The target is a Roadblock/LAMTOR2 domain-containing protein from unclassified Candidatus Eisenbacteria: MPQWTLFENDFRSIDLVLNELLERTNALSVHLVDRSGQLITTAGRTGDIDATAFASLVAADFTANAELSQLMGESGIEAVVSEGRSRSIHSCLLAERVIMCTVFDRRSTLGLVRFRARRAAGTLDAVFRGLFEKVGLVEPVPGAGDGEFAAAAGRELDALFGD

The starting design is a 76-residue minibinder: SEFARLKYDKNGLQMRVVLNRHHPAAMAALREEGERLLAEMEAVAAADESDDEDGQDFRREIENLKAFMRQMFGQQ

Here is the predicted structure of the unmutated complex.
């Protein structure tokens, strides 16, 4: 089986957790974004949100907030909250590399979203750590192995998975 | 529903693309899979002219997949 089909059961698990989060909170949507700003997946109703642009901005916002927290002497950041007049965003980090963003309106509350997002993040943390081990251990496809390719791939993997 | 199934497939494809983005053979196969999925979604949207919230959301999901494909595969 090609390696990219190995993640189907993992995606099913992720999708179930995200839809349970939506159901329990009445949130509008959930977006999983990597730290480089790439959209991993979504659940719920995106409405007229440009999900790709949203992912890029969320990652930049989370990074900026993490740097502000570091300047204040915090060792890390647990969540970022953006409260709008009609819609709000709760963002938290899981598996050190994935930002989970819950978009909600007045049909929910920050307290409920925070509580349910923390539980969902705990479950997803284990799932994503397993996924990243699989990706980090996968060797290059045969026939592609010169030193230049390996060095370039190593630099990109460090950017994706680096601390 | 057909909308729900295709949204699920889109969301799974997106995850697999991101996880495999440093593997050229995987990316070539996923690009082809994404193009087939996009064509299927567009065909379903053209055949179902619903303008309720589900139809509007589905058409937005098509635009999101298009934007995602441009981001990950670009024009070459």
């Amino acid at each position: 089986m090609p390696q990219w089909t190995l993640f189907e059961n993992d995606f099913r698990s992720i999708d179930l957790v995200l839809n349970e989060l939506l159901e329990r909170t009445n949130a509008l949507s959930v977006h999983l974004v990597d730290r480089s700003g790439q959209l991993i997946t979504t659940a719920g109703r995106t409405g007229d949100i440009d999900a790709t642009a949203f992912a890029s901005l969320v990652a930049a916002d989370f990074t900026a907030n993490a740097e502000l927290s570091q300047l204040m002497g915090e060792s890390g950041i647990e969540a970022v909250v953006s409260e709008g007049r009609s819609r709000s965003i709760h963002s938290c980090l899981l598996a050190e590399r994935v930002i989970m963003c819950t978009v909600f309106d007045r049909r929910s509350t920050l307290g409920l979203v925070r509580f349910r997002a923390r539980r969902a993040a705990g479950t997803l943390d284990a799932v994503f750590r397993g996924l990243f081990e699989k990706v980090g251990l996968v060797e290059p496809v045969p026939g592609a192995g010169d030193g230049e390719f390996a060095a370039a791939a190593g630099r990109e993997l460090d950017a994706l998975f680096g601390d | 529903s057909e909308f729900a199934r295709l949204k699920y497939d889109k969301n799974g494809l997106q995850m697999r693309v991101v996880l495999n983005r440093h593997h050229p053979a995987a990316m070539a196969a996923l690009r082809e899979e994404g193009e087939r999925l996009l064509a299927e979604m567009e065909a379903v949207a053209a055949a179902d002219e619903s303008d309720d919230e589900d139809g509007q959301d589905f058409r937005r999901e098509i635009e999101n997949l298009k934007a995602f494909m441009r981001q990950m595969f670009g024009q070459q």

The site combines a largely hydrophobic surface with a polar flank. Binder helix 1 lies against target F7, F11, I14, L131 and F132 and hydrogen-bonds to the target strand from I40 to T42. Helix 2 covers target W4, while helix 3 follows the target from the R45 loop to T52.

All structures and changes in binding described here are predictions, not measurements. Each design is made from the best one so far, called the reference, and compared with it.

Per the model, D57P with A67I probably impairs recognition of the target severely. In binder helix 3, D57 rests against target R45 and hydrogen-bonds to the T46 backbone, whereas proline keeps no stable contact. Binder position 67 only grazes target T52 with either side chain. The binder shifts, and helix 1 loses hydrogen bonds to the target strand. Proline may distort helix 3, although the two edits are not separated. Neither is kept.

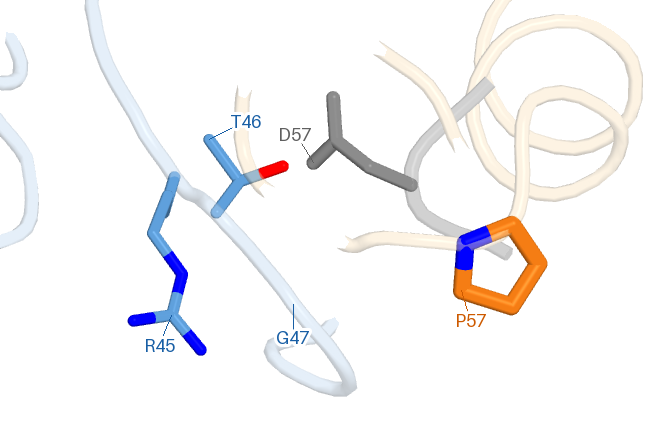
Binder edit D57P, with the old side chain in gray, the new one in orange, and target R45, T46 and G47 in blue. Dashes in these pictures mark polar contacts in a single prediction; only those that persist from model to model count as bonds in the text.

With H23N in place, predicted binding is much stronger than for the reference. In the loop after binder helix 1, histidine lightly touches target Q3 and V135, and asparagine lightly touches Q3, V138 and E139. Elsewhere, binder Q71 gains a hydrogen bond to target Q38, and binder R16 loosens from target F7. A smaller polar residue may suit the loop, but these contacts do not explain so large a gain. This design becomes the reference.

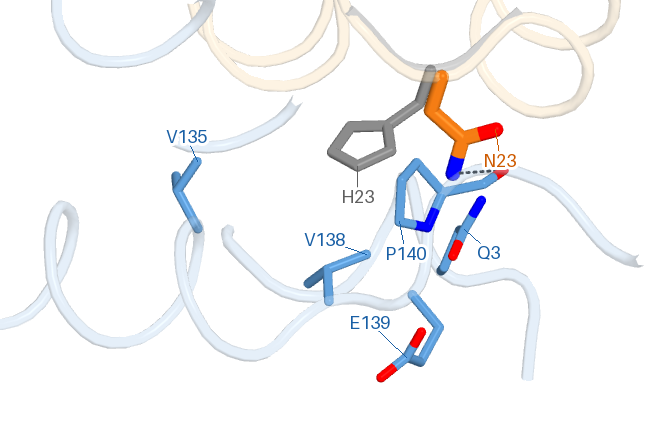
Binder edit H23N beside target Q3, V135, V138 and E139.

If the binder takes on Y8R, its engagement with the target is expected to be greatly impaired. Y8, in helix 1, packs against target F11 and D15, and the arginine variant cannot be placed on the target with confidence. Although arginine could in principle pair with D15, an aromatic ring against F11 appears to matter more. Y8 stays.

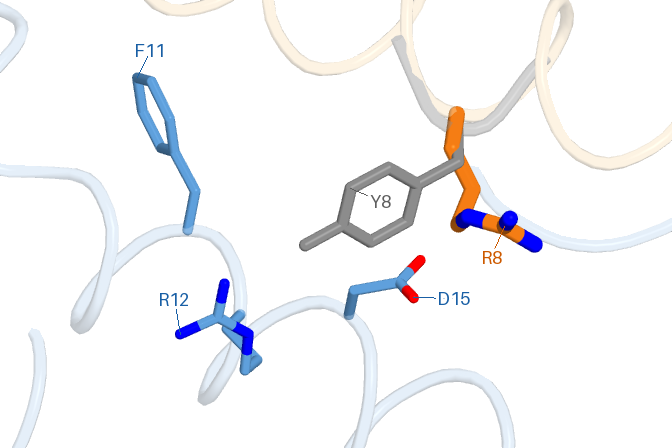
Binder edit Y8R beside target F11, R12 and D15.

In the variant with A25V and E33W, the modelled interaction is sharply weakened. Both positions lie in binder helix 2, where A25 brushes target W4 and E33 has no lasting contact. The variant has no reliable bound arrangement, so its contacts cannot be read. Added bulk may disturb how the helix settles over W4, but either edit could be responsible, and both are dropped.

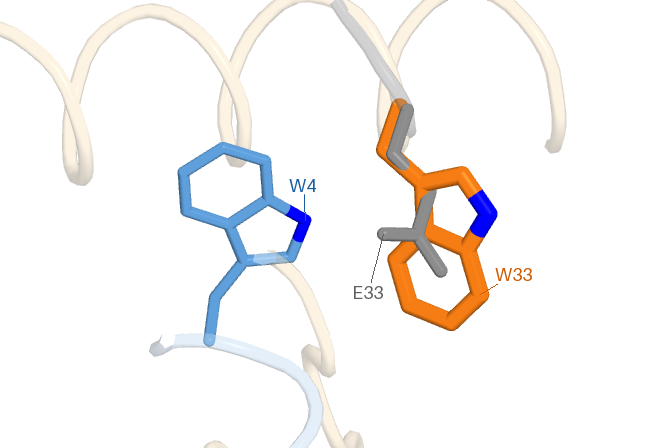
Binder edit E33W near target W4, with the variant laid onto the earlier design's pose.

In the variant with G12V and P24W, the binder's predicted hold on the target is far weaker. G12, in helix 1, just reaches target F11, and P24, at the start of helix 2, makes no steady contact. Here too the binder's placement is uncertain. A branched valine might crowd F11, or losing proline might alter the entry into helix 2. The reference is unchanged.

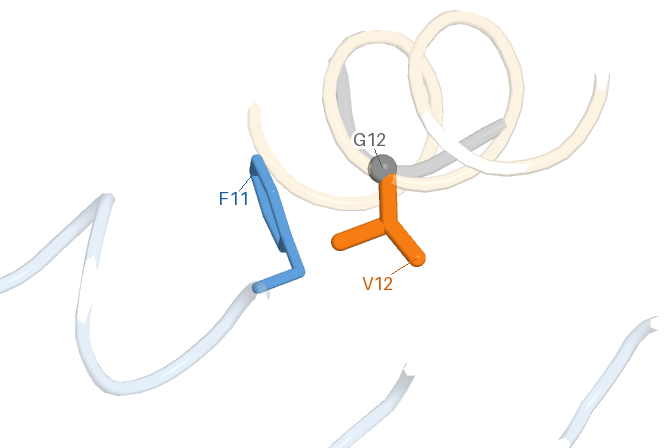
Binder edit G12V near target F11, with the variant overlaid on the earlier design's pose.

Benchmarked against the reference, the variant with R16Y and V18W ranks higher for predicted binding. Both edits are in binder helix 1. Where R16 only skims target W4 and F7, tyrosine packs against W4, F7, E8 and F11. V18 contacts target Q38 and I40, and tryptophan keeps these, extends to V98, F128, F132 and F161, and hydrogen-bonds to D34. The indole seems well matched to a hydrophobic pocket with an acidic partner for its NH, though this design cannot divide the credit. Binder E33 also replaces A26 against target W4, and binder Q71 loses its bond to target Q38. Both edits join H23N in the reference.

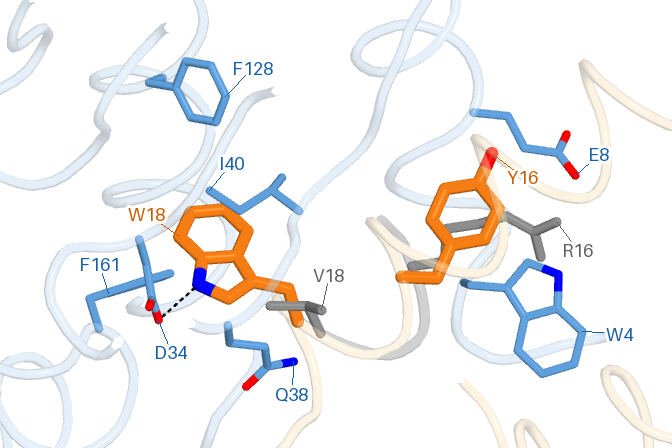
Binder edits V18W and R16Y among target W4, E8, D34, Q38, I40, F128 and F161.

According to the model, A29E with R60G probably leaves recognition of the target intact. In binder helix 2, position 29 trades packing against target W4 for a hydrogen bond to the Q3 backbone. In helix 3, glycine gives up the arginine's hydrogen bond to target G47 and most of its packing there. Binder K7 and D57 gain hydrogen bonds to the backbone of that target loop, which may compensate, while binder W18 loses contact with target V98. The edits are not carried forward.

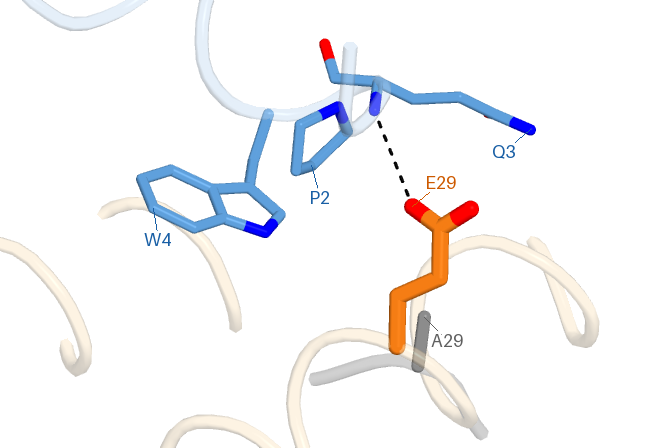
Binder edit A29E beside target P2, Q3 and W4.

With M15L and N64Q in place, computed binding is about the same as for the reference. In binder helix 1, leucine retains methionine's packing against target F11 and I14 and its backbone hydrogen bond with I40, but no longer packs against I40. In helix 3, glutamine keeps asparagine's bonds to the target I49 and A51 backbone and adds one to T46, while binder R60 and E61 lose theirs to that loop. These conservative edits seem to redistribute contacts without net benefit, and the reference stands.

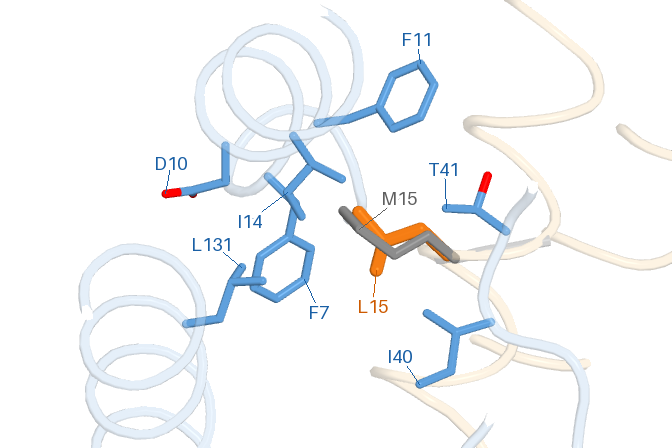
Binder edit M15L among target F7, F11, I14 and I40.

If the binder takes on K10R and L19R, its engagement with the target is predicted to be impaired. Both lie in helix 1, where position 10 stays marginal, grazing target T42 and now T46. Binder L19 packs against target F7, L131 and F161, but arginine retains only L131. The binder shifts, with its M15 leaving target I40 and its Y16 leaving target E8 and F11, despite some new contacts from helix 3. A charge in this hydrophobic patch is the likelier cause, though it is not tested alone. Neither edit is kept.

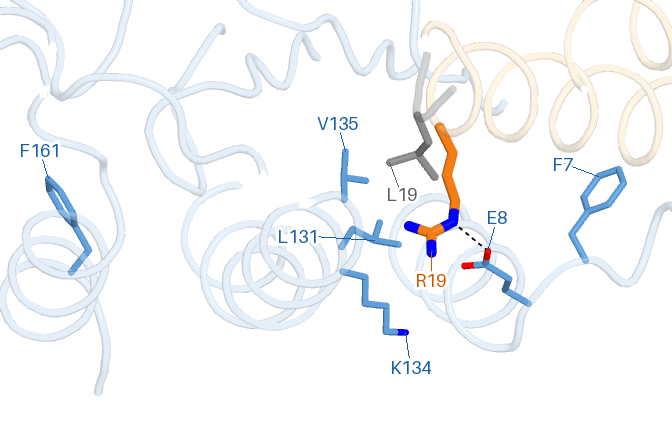
Binder edit L19R among target F7, L131, V135 and F161.

In the variant with R21P and A67V, the computed interaction is weakened. Binder loop residue R21 lightly touches target D34, Q38 and L160, and proline loses these contacts. In helix 3, valine packs against target T52, which alanine only brushes. Proline may constrain the loop at a cost that outweighs the added packing, but the pair leaves this open. Both edits are set aside.

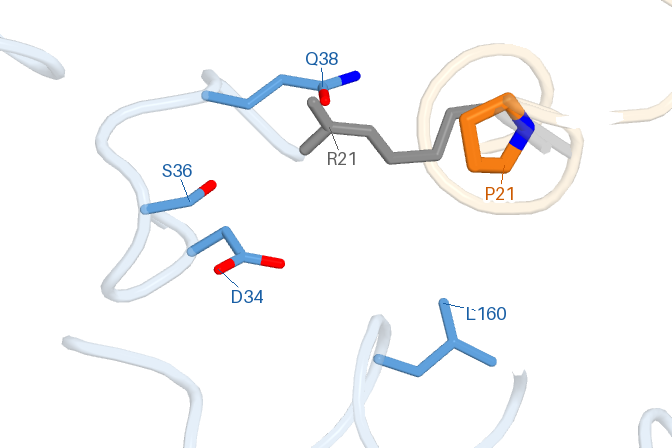
Binder edit R21P near target D34, S36, Q38 and L160.

In the variant with Y8I and R21N, the binder's modelled hold is much weaker. Isoleucine loses the tyrosine's packing against target F11 and D15, while asparagine turns a glancing contact with target Q38 into a hydrogen bond. The binder moves, and its N11 loses packing against target F11 and hydrogen bonds to T41 and T42. Together with Y8R, this suggests that position 8 needs the reach or flat face of a ring. The reference is retained.

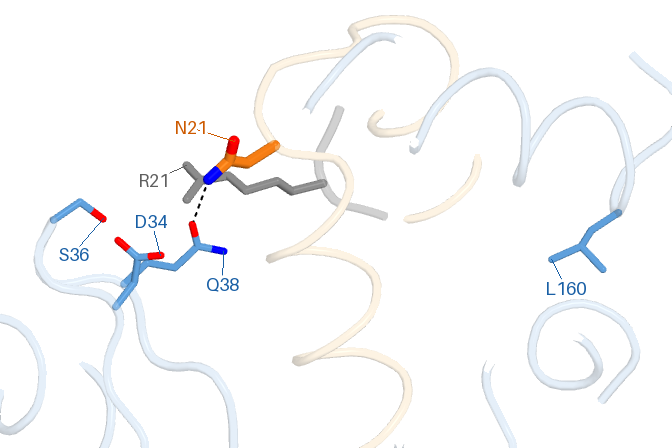
Binder edit R21N near target D34, S36, Q38 and L160.

Set against the reference, the R60Q variant ranks about equally for predicted binding. Glutamine still packs against target G47 but lacks arginine's hydrogen bond to its backbone. As the design containing R60G also suggests, that bond appears dispensable. R60 stays.

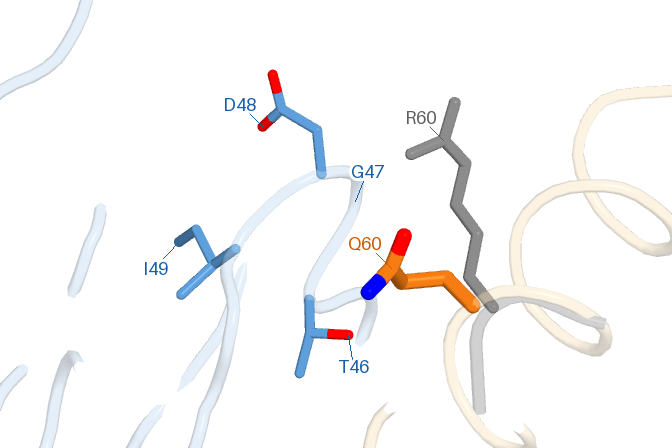
Binder edit R60Q beside target T46, G47, D48 and I49.

Per the model, L30M probably impairs recognition of the target by a wide margin. Both side chains pack against target W4 from binder helix 2, so the local contact does not explain the result. The differences appear in helix 1, where binder Y8 and N11 lose target F11 and N11 loses its backbone bond to target T41, while binder M15 and L19 pick up other packing. Leucine's branched shape may help keep the helices in register. The edit is discarded.

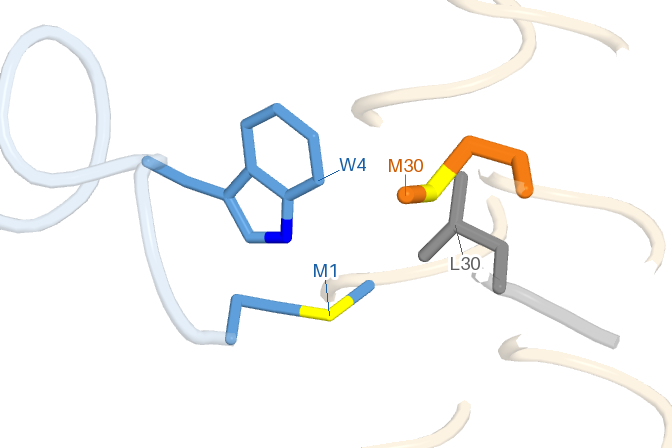
Binder edit L30M beside target M1 and W4.

With Q71M and M72L in place, expected binding is about level with the reference. Near the end of binder helix 3, methionine at 71 packs against target T52 as glutamine does, while leucine at 72 reduces the packing against target Q38 to a light touch. This edge of the interface appears tolerant, and neither edit is adopted.

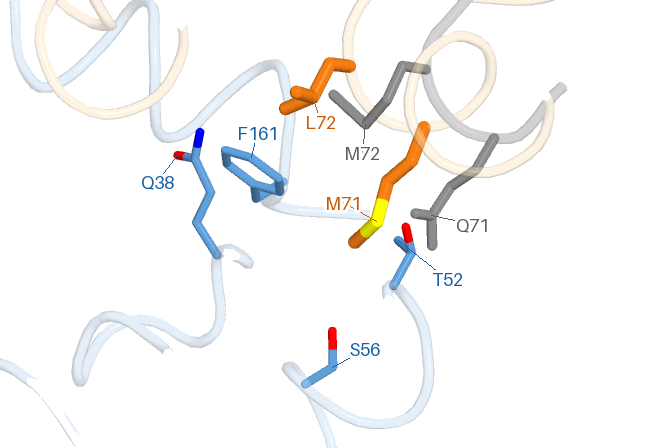
Binder edits Q71M and M72L near target Q38, T52, S56 and F161.

If the binder takes on W18V, its engagement with the target is predicted to be severely impaired. Valine still meets target D34, Q38 and I40, but loses the hydrogen bond to D34 and the packing against V98, F128, F132 and F161. Binder N64 also loses its bonds to the target backbone. This reversal isolates position 18 and points to tryptophan as the main source of the gain made with R16Y and V18W. W18 is retained.

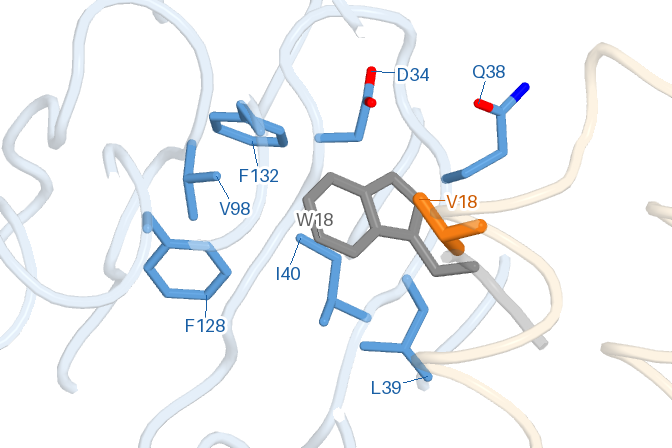
Binder edit W18V among target D34, Q38, I40, V98, F128 and F132.

In the variant with Y8K and F68H, the predicted interaction is greatly weakened. Lysine makes no stable contact where tyrosine meets target F11 and D15. In binder helix 3, histidine packs against target L39, which phenylalanine only grazes. The binder shifts, and its N11 again loses packing against target F11 and a hydrogen bond to T42. F68H may contribute, but the outcome matches the other replacements of Y8. Both edits are dropped.

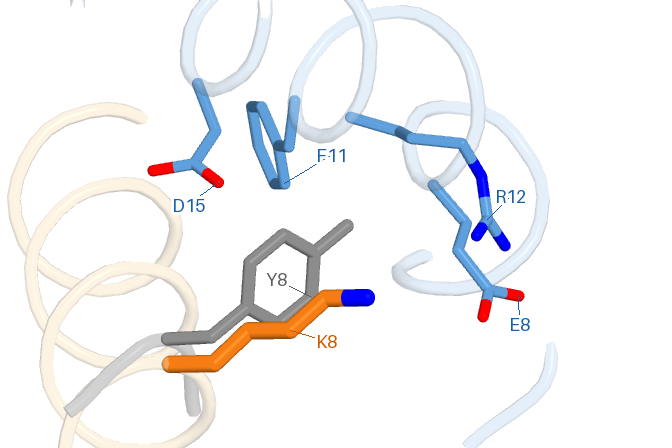
Binder edit Y8K beside target E8, F11, R12 and D15.

Benchmarked against the reference, the variant with G12Y and W18V ranks lower for computed binding. Where glycine just reaches target F11, tyrosine packs against W4, F7, E8 and F11 and hydrogen-bonds to the W4 and E8 backbone. Binder Y16 meanwhile loses target E8 and F11, suggesting that the two rings compete for one surface. Valine at 18 keeps only target I40. The loss is smaller than with W18V alone, so G12Y may partly offset the vacated pocket. Neither edit is kept.

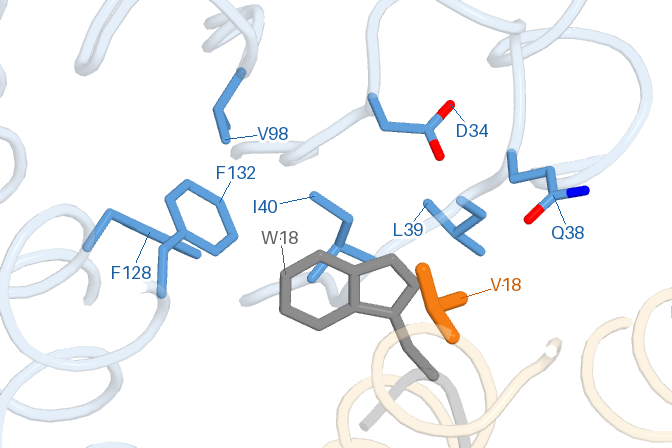
Binder edit W18V beside target D34, I40, V98, F128 and F132.

The best design carries R16Y, V18W and H23N, and is predicted to bind far better than the start, with a confidently modelled interface: SEFARLKYDKNGLQMYVWLNRHNPAAMAALREEGERLLAEMEAVAAADESDDEDGQDFRREIENLKAFMRQMFGQQ

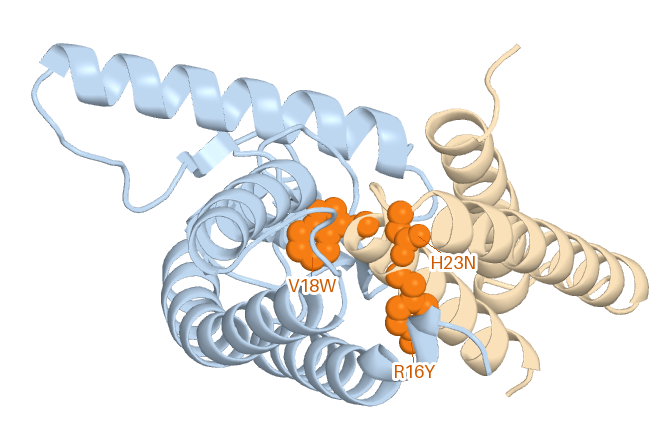
The whole final complex, with the target in pale blue, the binder in pale orange, and side chains that differ from the start as orange spheres.

The predictions favor an interface carried by binder helix 1. Position 18 calls for tryptophan, which reaches target F128, F132 and F161 while bonding to D34, and position 8 for tyrosine against target F11. Binder N11 and the backbone at 15 secure the target strand, supported by hydrophobic side chains at 15 and 19. Binder Y16 packs broadly, though its separate benefit is unproven. Beyond helix 1, the predictions favor leucine at 30 against target W4 and asparagine at 23, which hydrogen-bonds to target E139 in the final model. Binder positions 60, 64, 71 and 72 in helix 3 tolerate the replacements tried.

The edits most clearly disfavored are replacing binder Y8 with a charged or aliphatic residue, shrinking W18, and placing methionine at 30. On the weaker evidence of paired edits, the predictions also advise against a charge at 19, proline at 21 or 57, and the bulkier combinations tried at 12 and 24 or at 25 and 33.